# Substitutions in a minibinder against a YdhG-like domain

The target is a YdhG-like domain-containing protein from Symbiodiniaceae, and the sequence used may represent one domain of it. The binding site is a surface of strands and adjoining loops that mixes aromatic, aliphatic and polar side chains. All structures and outcomes here are computed predictions, plausible but not checked by experiment.

Target: MPAMTEITKGLTVQKLLSDVQPDSKRADMSKIVAMFKKHSKEIHVYGGSIIGAGKMLYQSKSQKPYNWLQCGVAARASNITMYFGCIFKLTDKEVKKIGPKCTHGVGCLHFKSLEEVNLTALEALMKRAFAVKEFIAPGAKAPATHKRPASNVMKTQLKTKK

Starting binder, 85 residues: GMEIDDFLEELEYLREYLKEQISKNSKAKKKYKLLSKFIKRKKKKRKRKYLTEEETTNFFVLFFYVYDPKVDEKDFKKVLKLLSN

Modelled complex:
């Protein structure tokens, strides 16, 4: 099984957090990491910038498994961005419940500070991400009897929700 | 790490997604052009069967950056550079 690189060039979660500016963004990031710790013991730095938590299997197009994060967060110059390893598609309704100033893409959510965010709603979204144990890559070839919609990875994730 | 054939197939899919987004997002057009050039280069210089573990991790970062409409050309180039050998 391939292992994910969790320490890149000597960078740790604590070092990455200590470098975040300004102080208010660093406090927000630290709070998000504390929320991650409630759901996972696996917390590492990915790609030098993303603090990722949890472990799921990402199934490639050839159905070979790779370990990947379940939920992640990055401090950007103008925002804080959350990433969801299963790239589930957020609806506008879900994003509005989290905060009216939030923006999103496929599998990601942007906000400027936690002051703009309903933390209960955000944690509910994190719990969805932490519940996903396996994810099939967009565009993965299916057996001849399956449909594989490229934009509908969430259908597979929805099957894993109870 | 990830098999190079898997990697190339995943990159083709990500390029198609970006192509669909060009009319909706100017950053998608720039990412599409960058990714297209990267794929062409990787196919010409194919040398290995597997990515390293670090490269595999960086592929998943690239994956996130393709779907993130706020990632700009500068940041996208950085992750592509991490995947260049």
């Amino acid at each position: 099984m391939p292992a994910m690189t969790e320490i890149t060039k000597g960078l740790t979660v604590q070092k990455l957090l200590s470098d975040v500016q300004p102080d208010s963004k660093r406090a927000d990031m630290s709070k998000i990491v504390a929320m991650f710790k409630k759901h996972s013991k696996e917390i590492h730095v990915y790609g030098g910038s993303i603090i990722g938590a949890g472990k799921m299997l990402y199934q490639s197009k050839s159905q070979k498994p790779y370990n990947w994060l379940q939920c992640g967060v990055a401090a950007r110059a103008s925002n804080i961005t959350m990433y969801f390893g299963c790239i589930f598609k957020l609806t506008d309704k879900e994003v509005k419940k989290i905060g009216p100033k939030c923006t999103h893409g496929v599998g990601c959510l942007h906000f400027k500070s936690l002051e703009e965010v309903n933390l209960t709603a955000l944690e509910a979204l994190m719990k969805r991400a932490f519940a996903v144990k396996e994810f099939i890559a967009p565009g993965a070839k299916a057996p001849a009897t399956h449909k594989r919609p490229a934009s509908n990875v969430m259908k597979t994730q929805l099957k894993t929700k109870k | 790490g990830m098999e190079i054939d898997d990697f190339l197939e995943e990159l083709e899919y990500l390029r198609e997604y970006l192509k669909e987004q060009i009319s909706k997002n100017s950053k998608a057009k720039k990412k599409y052009k960058l990714l297209s050039k990267f794929i062409k280069r990787k196919k010409k210089k194919r040398k290995r069967k597997y990515l390293t573990e670090e490269e595999t991790t960086n592929f998943f970062v690239l994956f996130f950056y393709v779907y993130d409409p706020k990632v700009d050309e500068k940041d996208f180039k950085k992750v592509l550079k991490l995947l260049s050998n």

The helical binder meets the site mainly through helix 3, the loop that follows it, and helix 1. Each mutant is made from and compared with the reference, the best design up to that point, beginning with the starting binder.

## Helix 3 and the flanking helices

The first mutant combines Y13F, E53K and E54D. Binder Tyr13, in helix 1, rests against target Lys61, while in helix 3 Glu53 lies on target Pro2 and Glu54 grazes target Thr5. The modelled interaction is essentially unchanged, and the reference stays. Phe13 now meets target Pro138, Lys53 keeps the Pro2 contact, and Asp54 has no steady partner. Tolerance of a charge reversal suggests that position 53 is peripheral.

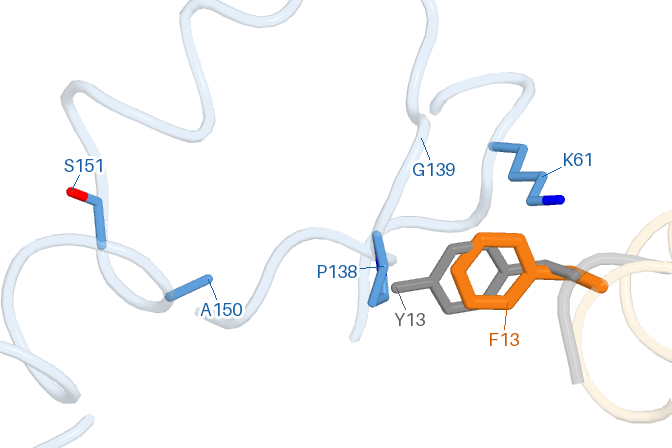
Y13F with target Lys61, Pro138 and Gly139, showing the old side chain in gray, the new one in orange and target residues in blue. Each close-up shows one of several predicted models, with close polar atoms joined by dashes; a bond that most other predictions lack is treated as absent in the text.

Y13R and E53I revisit two of those positions, together with F64Y. Binder Phe64, in helix 3, sits among target Trp68, Leu69, Tyr83, Phe84, Gly85 and Ile87. This mutant underperforms badly in silico. The binder shifts, with Tyr64 hydrogen bonding to target Trp68 and leaving Phe84 and Ile87. Arg13 lies on target Pro138, and Ile53 only skims target Met4. A hydroxyl may be awkward in this largely nonpolar pocket, although the other substitutions could share the blame.

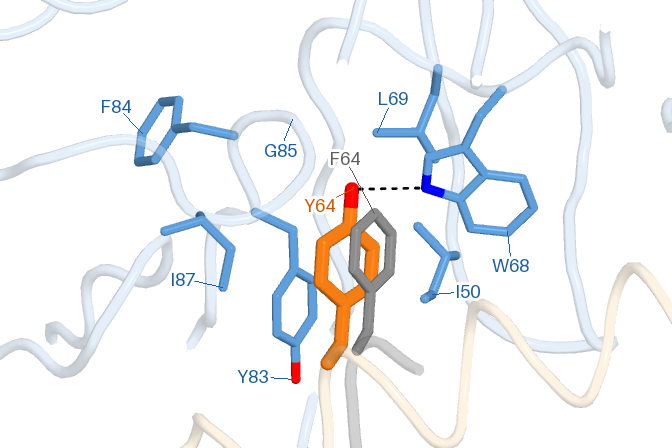
F64Y among target Ile50, Trp68, Leu69, Tyr83, Phe84, Gly85 and Ile87.

D75E lengthens an acidic side chain in binder helix 4 that forms a salt bridge with target Arg76. The mutant is level with the reference in silico and is not retained. Glutamate makes the same bridge, so either length appears able to reach the flexible arginine.

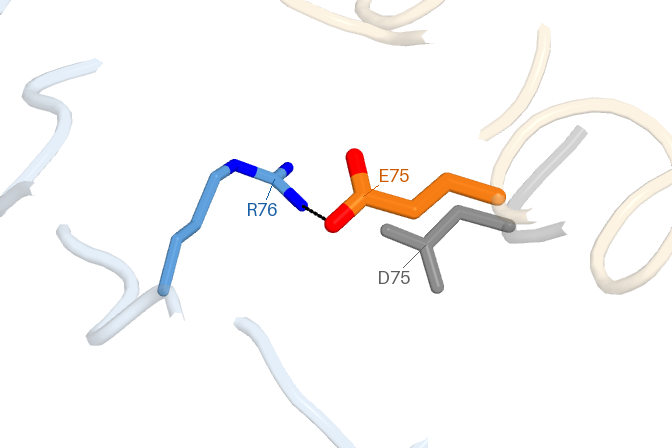
D75E beside target Arg76.

The next mutant carries E53D, E54Q and Y67R. Binder Glu53 and Glu54 lie by the target's N-terminus, whereas Tyr67 ends helix 3, contacting target Ile87 and Val106 and sharing a backbone hydrogen bond with the latter. The modelled interaction gets weaker. In a shifted pose, Arg67 still touches Val106 but loses Ile87 and the hydrogen bond, and Asp53 and Gln54 merely brush the target. A charged side chain plausibly suits this aliphatic patch less than a ring does, though Y67R is not tested alone.

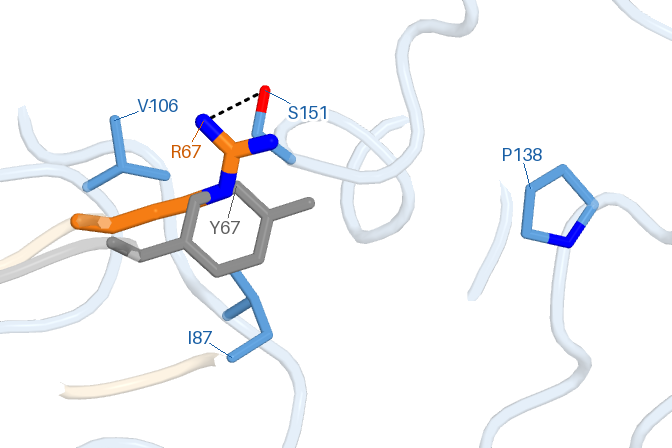
Y67R near target Ile87, Val106 and Pro138.

F64M alone replaces the binder's ring in the pocket around target Trp68 and Tyr83. The modelled interaction holds steady, and the reference is kept. Met64 packs against those aromatic residues but gives up the rest of the pocket. A sizeable nonpolar side chain therefore seems sufficient, even without a ring.

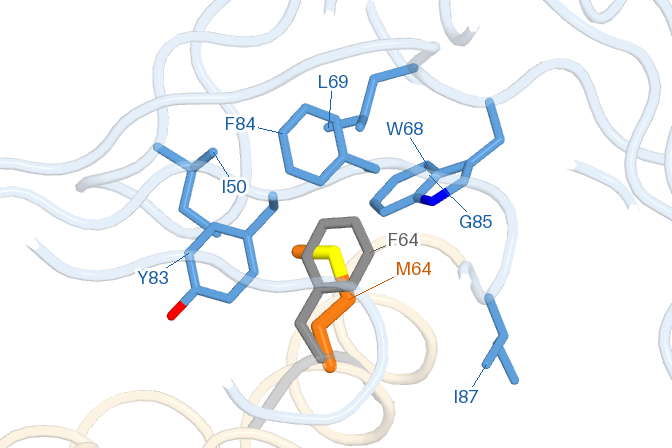
F64M in the pocket that includes target Trp68, Tyr83 and Ile87.

## The loop after helix 3 and nearby helix positions

Binder Asp68, just beyond helix 3, hydrogen bonds to target Tyr83 and His110 and lies against Cys108. With D68S, the modelled interaction becomes much weaker. The mutant has no reliable placement on the target, so its contacts cannot be read. Serine is shorter and uncharged, and probably cannot reproduce the hydrogen bonds of the carboxylate.

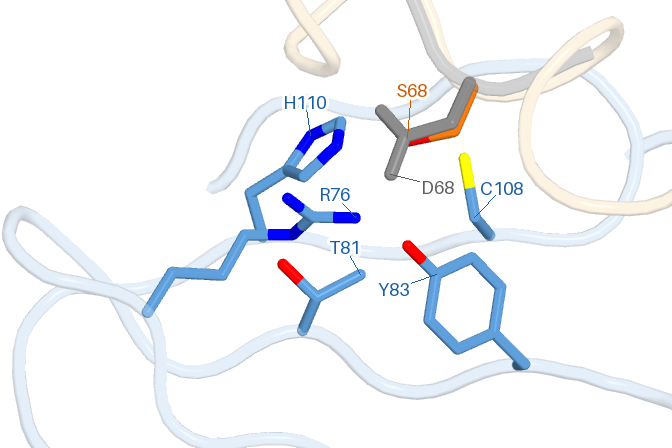
D68S laid onto the reference pose, near target Tyr83, Cys108 and His110.

F64G, Y65R and P69A are introduced together. Binder Phe64 fills the nonpolar pocket, Tyr65 leans on target Arg76 and Tyr83, and Pro69 covers target Gly105 and His110. The result falls far below the reference in silico, and no dependable pose emerges. Glycine would empty the pocket and loosen the helix, arginine would face another positive charge, and alanine would make the loop more flexible. Any of these could contribute.

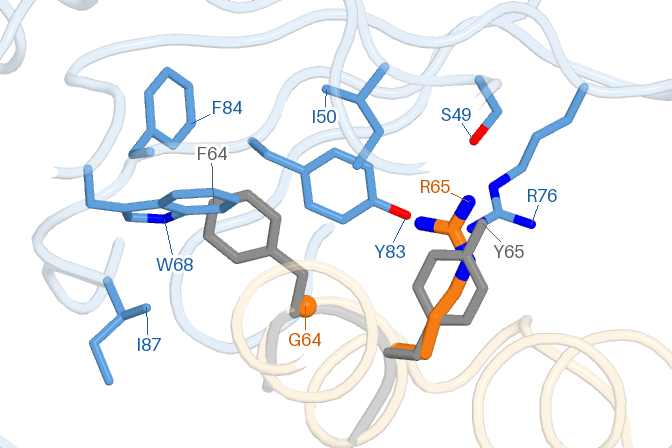
F64G and Y65R laid onto the reference pose, near target Trp68, Arg76 and Tyr83.

Another mutant joins M2F, T57L and V71Q. Binder Met2 rests on target Tyr66, Thr57 in helix 3 contacts target Tyr46 and Trp68, and loop residue Val71 just reaches target Arg76 and Tyr83. It underperforms in silico. The pose moves, and Leu57 trades Tyr46 for target Met4 and Ile7 while keeping Trp68. Phe2 makes a backbone hydrogen bond to Tyr66, and Gln71 remains marginal. The bulkier leucine may displace helix 3, but its effect cannot be separated from the others.

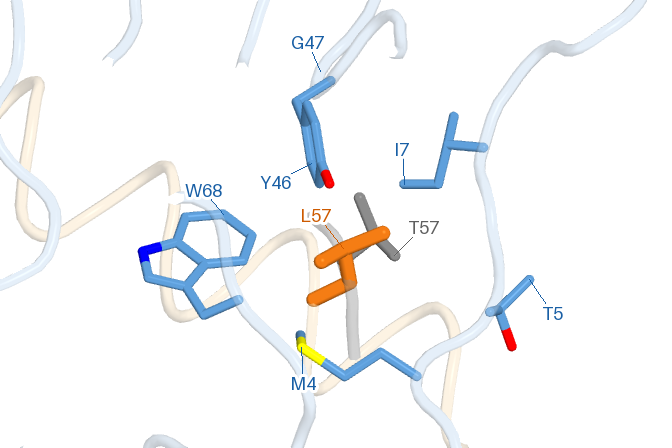
T57L with target Met4, Ile7, Tyr46 and Trp68.

D68E keeps the charge of the binder residue that bonds to target Tyr83 and His110, adding one methylene. The modelled interaction weakens sharply, and the binder again lacks a well-defined position. Charge alone is evidently insufficient. Taken with D68S, this suggests that the carboxylate must sit at aspartate's distance from the backbone.

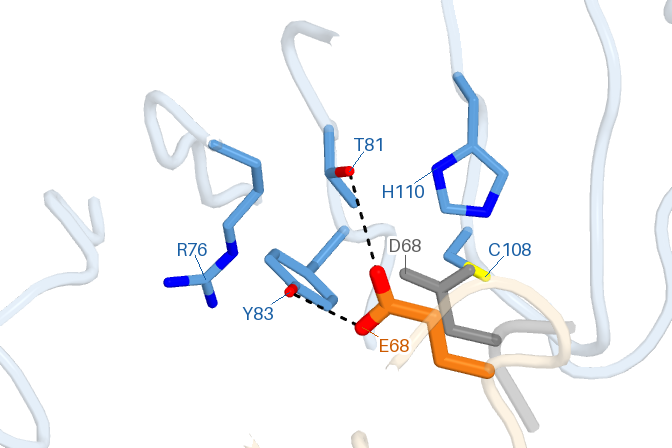
D68E near target Tyr83, Cys108 and His110.

## Helices 1 and 3 along the target strands

T57N places a small amide where binder Thr57 touches target Tyr46 and Trp68. This mutant outperforms the reference in silico and replaces it. Asn57 keeps the same partners. In helix 1, binder Asp6 gains contact with target Tyr66, and Glu10 forms a salt bridge with target Lys61. Meanwhile, binder Phe64 loses target Ile87, and the Asp75 bridge to target Arg76 lapses. The contacts at position 57 do not explain the gain, which may come from a subtle reseating of the binder.

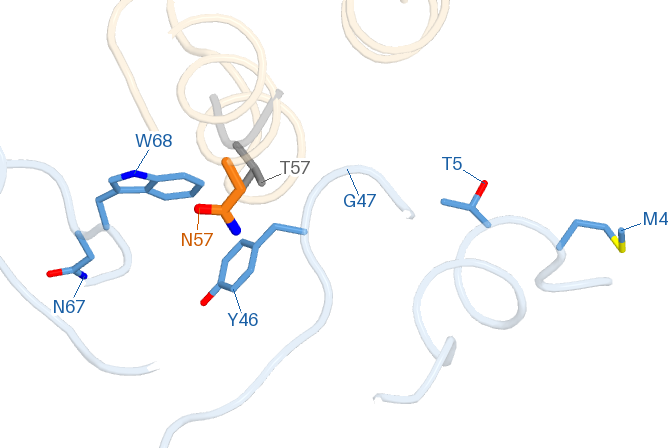
T57N beside target Tyr46, Gly47 and Trp68.

S23G removes a helix 1 side chain that has no consistent contact with the target. The modelled interaction is much the same, so the substitution is dropped. Gly23 makes no steady contact either, as expected away from the interface.

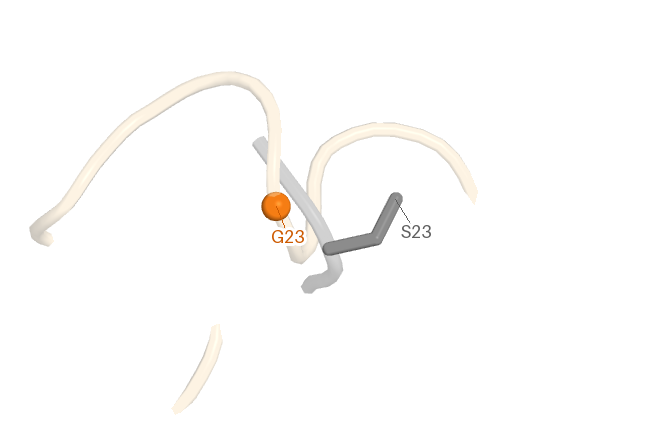
S23G, with no target residue close enough to be drawn.

E9K, Y65F and K70Q follow. In the current reference, binder Glu9 grazes target Lys61, Tyr65 hydrogen bonds to target Ser49 and Arg76, and Lys70 lies on target His110. Together they make the modelled interaction weaker. Phe65 packs against target Ile50, Arg76 and Tyr83 but lacks the hydroxyl for those bonds. Lys9 loses touch with the target, while Gln70 keeps His110. Binder Asp6 also loses hydrogen bonds to target Ser60, Ser62 and Tyr66, so the cost may arise in either helix.

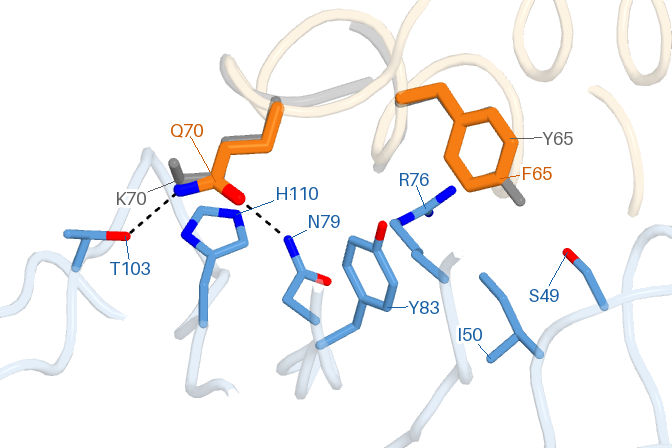
Y65F and K70Q with target Ser49, Ile50, Arg76, Tyr83 and His110.

The next set is E10Q, E54S and V61Y. Binder Glu10 hydrogen bonds to target Tyr58 and the Lys61 backbone, besides pairing with that lysine's charge. Glu54 has no steady partner, and Val61, in helix 3, sits on target Tyr46 and Ile50. In silico, the mutant underperforms by a wide margin. The binder moves, Gln10 bonds instead to the backbone of target Pro138, and Ser54 skims target Glu6. Tyr61 keeps Ile50 but leaves Tyr46, bonding to the backbone of target Gly47. Both the lost charge and the added bulk are plausible causes.

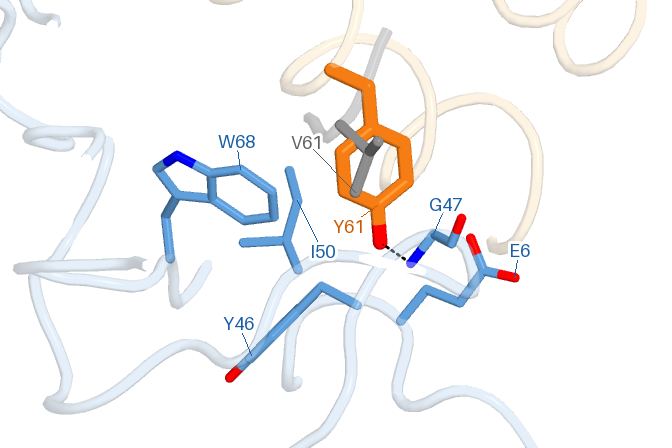
V61Y among target Tyr46, Gly47, Ile50 and Trp68.

## Contacts around target Tyr58, Val106 and Arg76

K30E, F63M and D75E are combined. Binder Lys30, in helix 2, makes no steady target contact, Phe63 in helix 3 rests on target Tyr58, and Asp75 now only brushes target Arg76. The modelled interaction gets stronger, and this mutant becomes the reference. Each new residue has the same contacts as its predecessor. However, binder Tyr17 now reaches target Val106, and Tyr67 recovers its backbone hydrogen bond to that residue. Flexible methionine might let the binder settle closer to this loop. D75E was neutral in the earlier background, but no substitution can be credited individually.

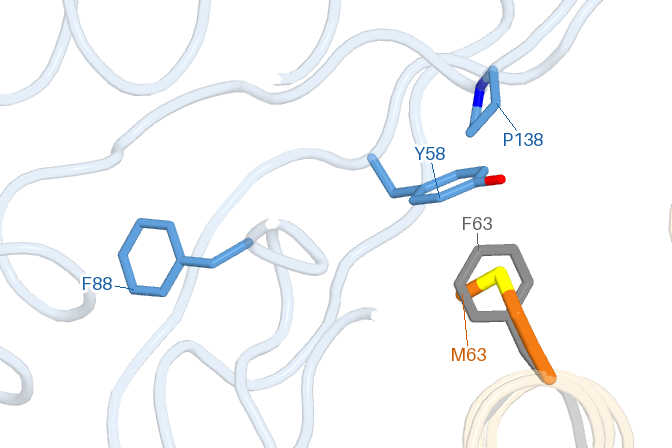
F63M near target Tyr58, Phe88 and Pro138.

D68V puts a branched, nonpolar side chain where binder Asp68 bonds to target Tyr83 and His110. The modelled interaction is far weaker, with no trustworthy pose. Valine cannot make side-chain hydrogen bonds, which fits the inference that this site needs a precisely placed carboxylate.

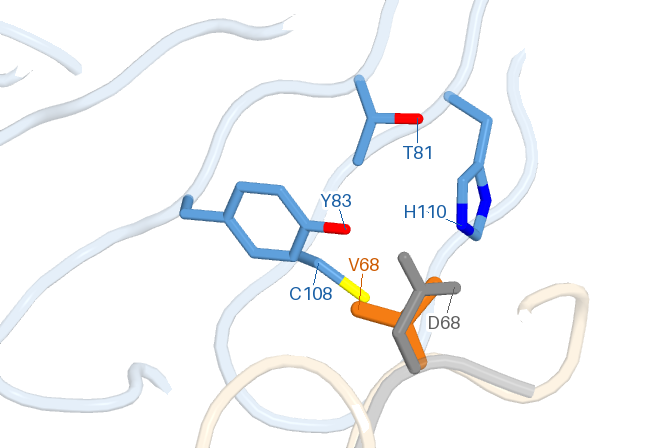
D68V laid onto the reference pose, near target Tyr83, Cys108 and His110.

Y67F removes the hydroxyl from the binder ring lying on target Ile87 and Val106. Performance in silico is comparable, and the reference stands. Phe67 preserves both contacts and the backbone hydrogen bond to Val106, suggesting that the ring and main chain do the work here.

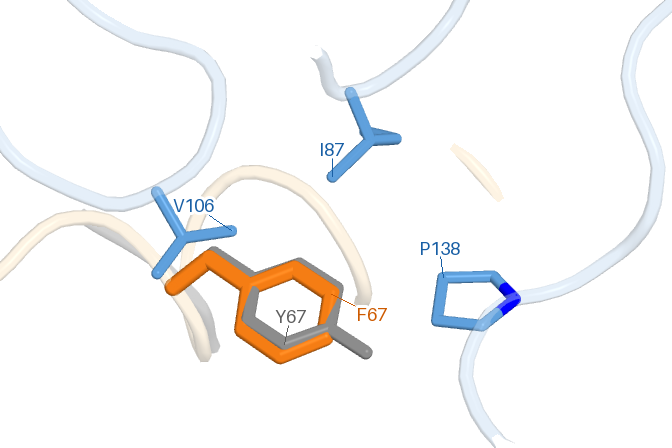
Y67F against target Ile87, Val106 and Pro138.

Y65K replaces the binder tyrosine that hydrogen bonds to target Ser49 and Arg76. The mutant underperforms severely in silico and is discarded. The pose changes, Lys65 finds no steady partner, and binder Glu3, Asp6 and Tyr17 also lose contacts. Lysine probably cannot replace the ring and its hydroxyl, and may be repelled by Arg76.

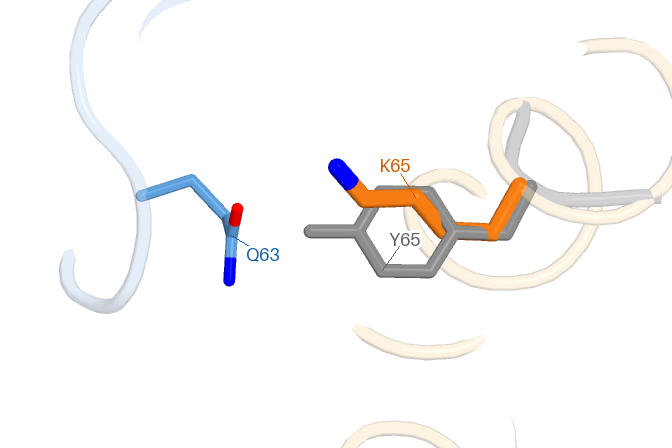
Y65K, with the old binder laid onto the new pose and target Gln63 drawn.

## The resulting interface

The best design carries K30E, T57N, F63M and D75E. It greatly outperforms the starting binder in silico, and its interface is predicted with confidence.

Final binder: GMEIDDFLEELEYLREYLKEQISKNSKAKEKYKLLSKFIKRKKKKRKRKYLTEEETNNFFVLMFYVYDPKVDEKEFKKVLKLLSN

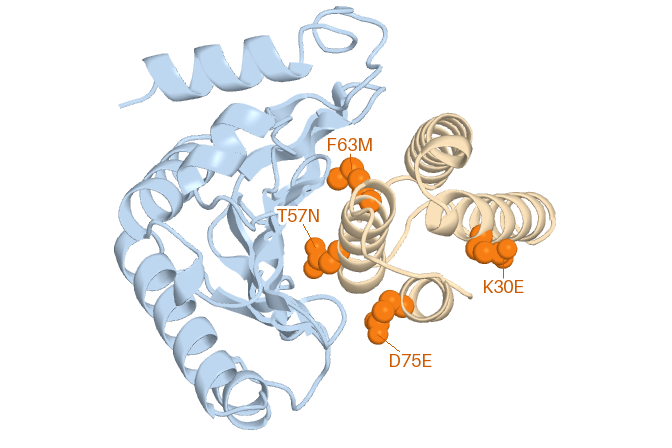
The final complex, with the target in pale blue, the binder in pale orange and side chains that differ from the start as orange spheres.

The predictions favor a nonpolar face on helix 3, bordered by well-placed polar groups. The clearest preference is for aspartate at binder position 68, bonding to target Tyr83 and His110. Serine, glutamate and valine are all best avoided there. Position 65 favors tyrosine facing target Ser49 and Arg76, rather than a positive charge.

Binder position 64 accepts phenylalanine or methionine against target Trp68 and Tyr83, and position 67 accepts tyrosine or phenylalanine on target Ile87 and Val106. Binder Phe60, never varied, extends this face over target Tyr58, Tyr66 and Trp68. Asparagine is favored over threonine at position 57, and methionine at 63 is supported as part of a combination. In helix 1, the model supports keeping Asp6 and Glu10 against the target stretch from Tyr58 to Tyr66.

Mutants with several substitutions give more tentative warnings. The predictions disfavor designs with tyrosine or glycine at binder position 64, phenylalanine at 65, arginine at 67, bulkier side chains at 57 or 61, or a neutral glutamine at 10.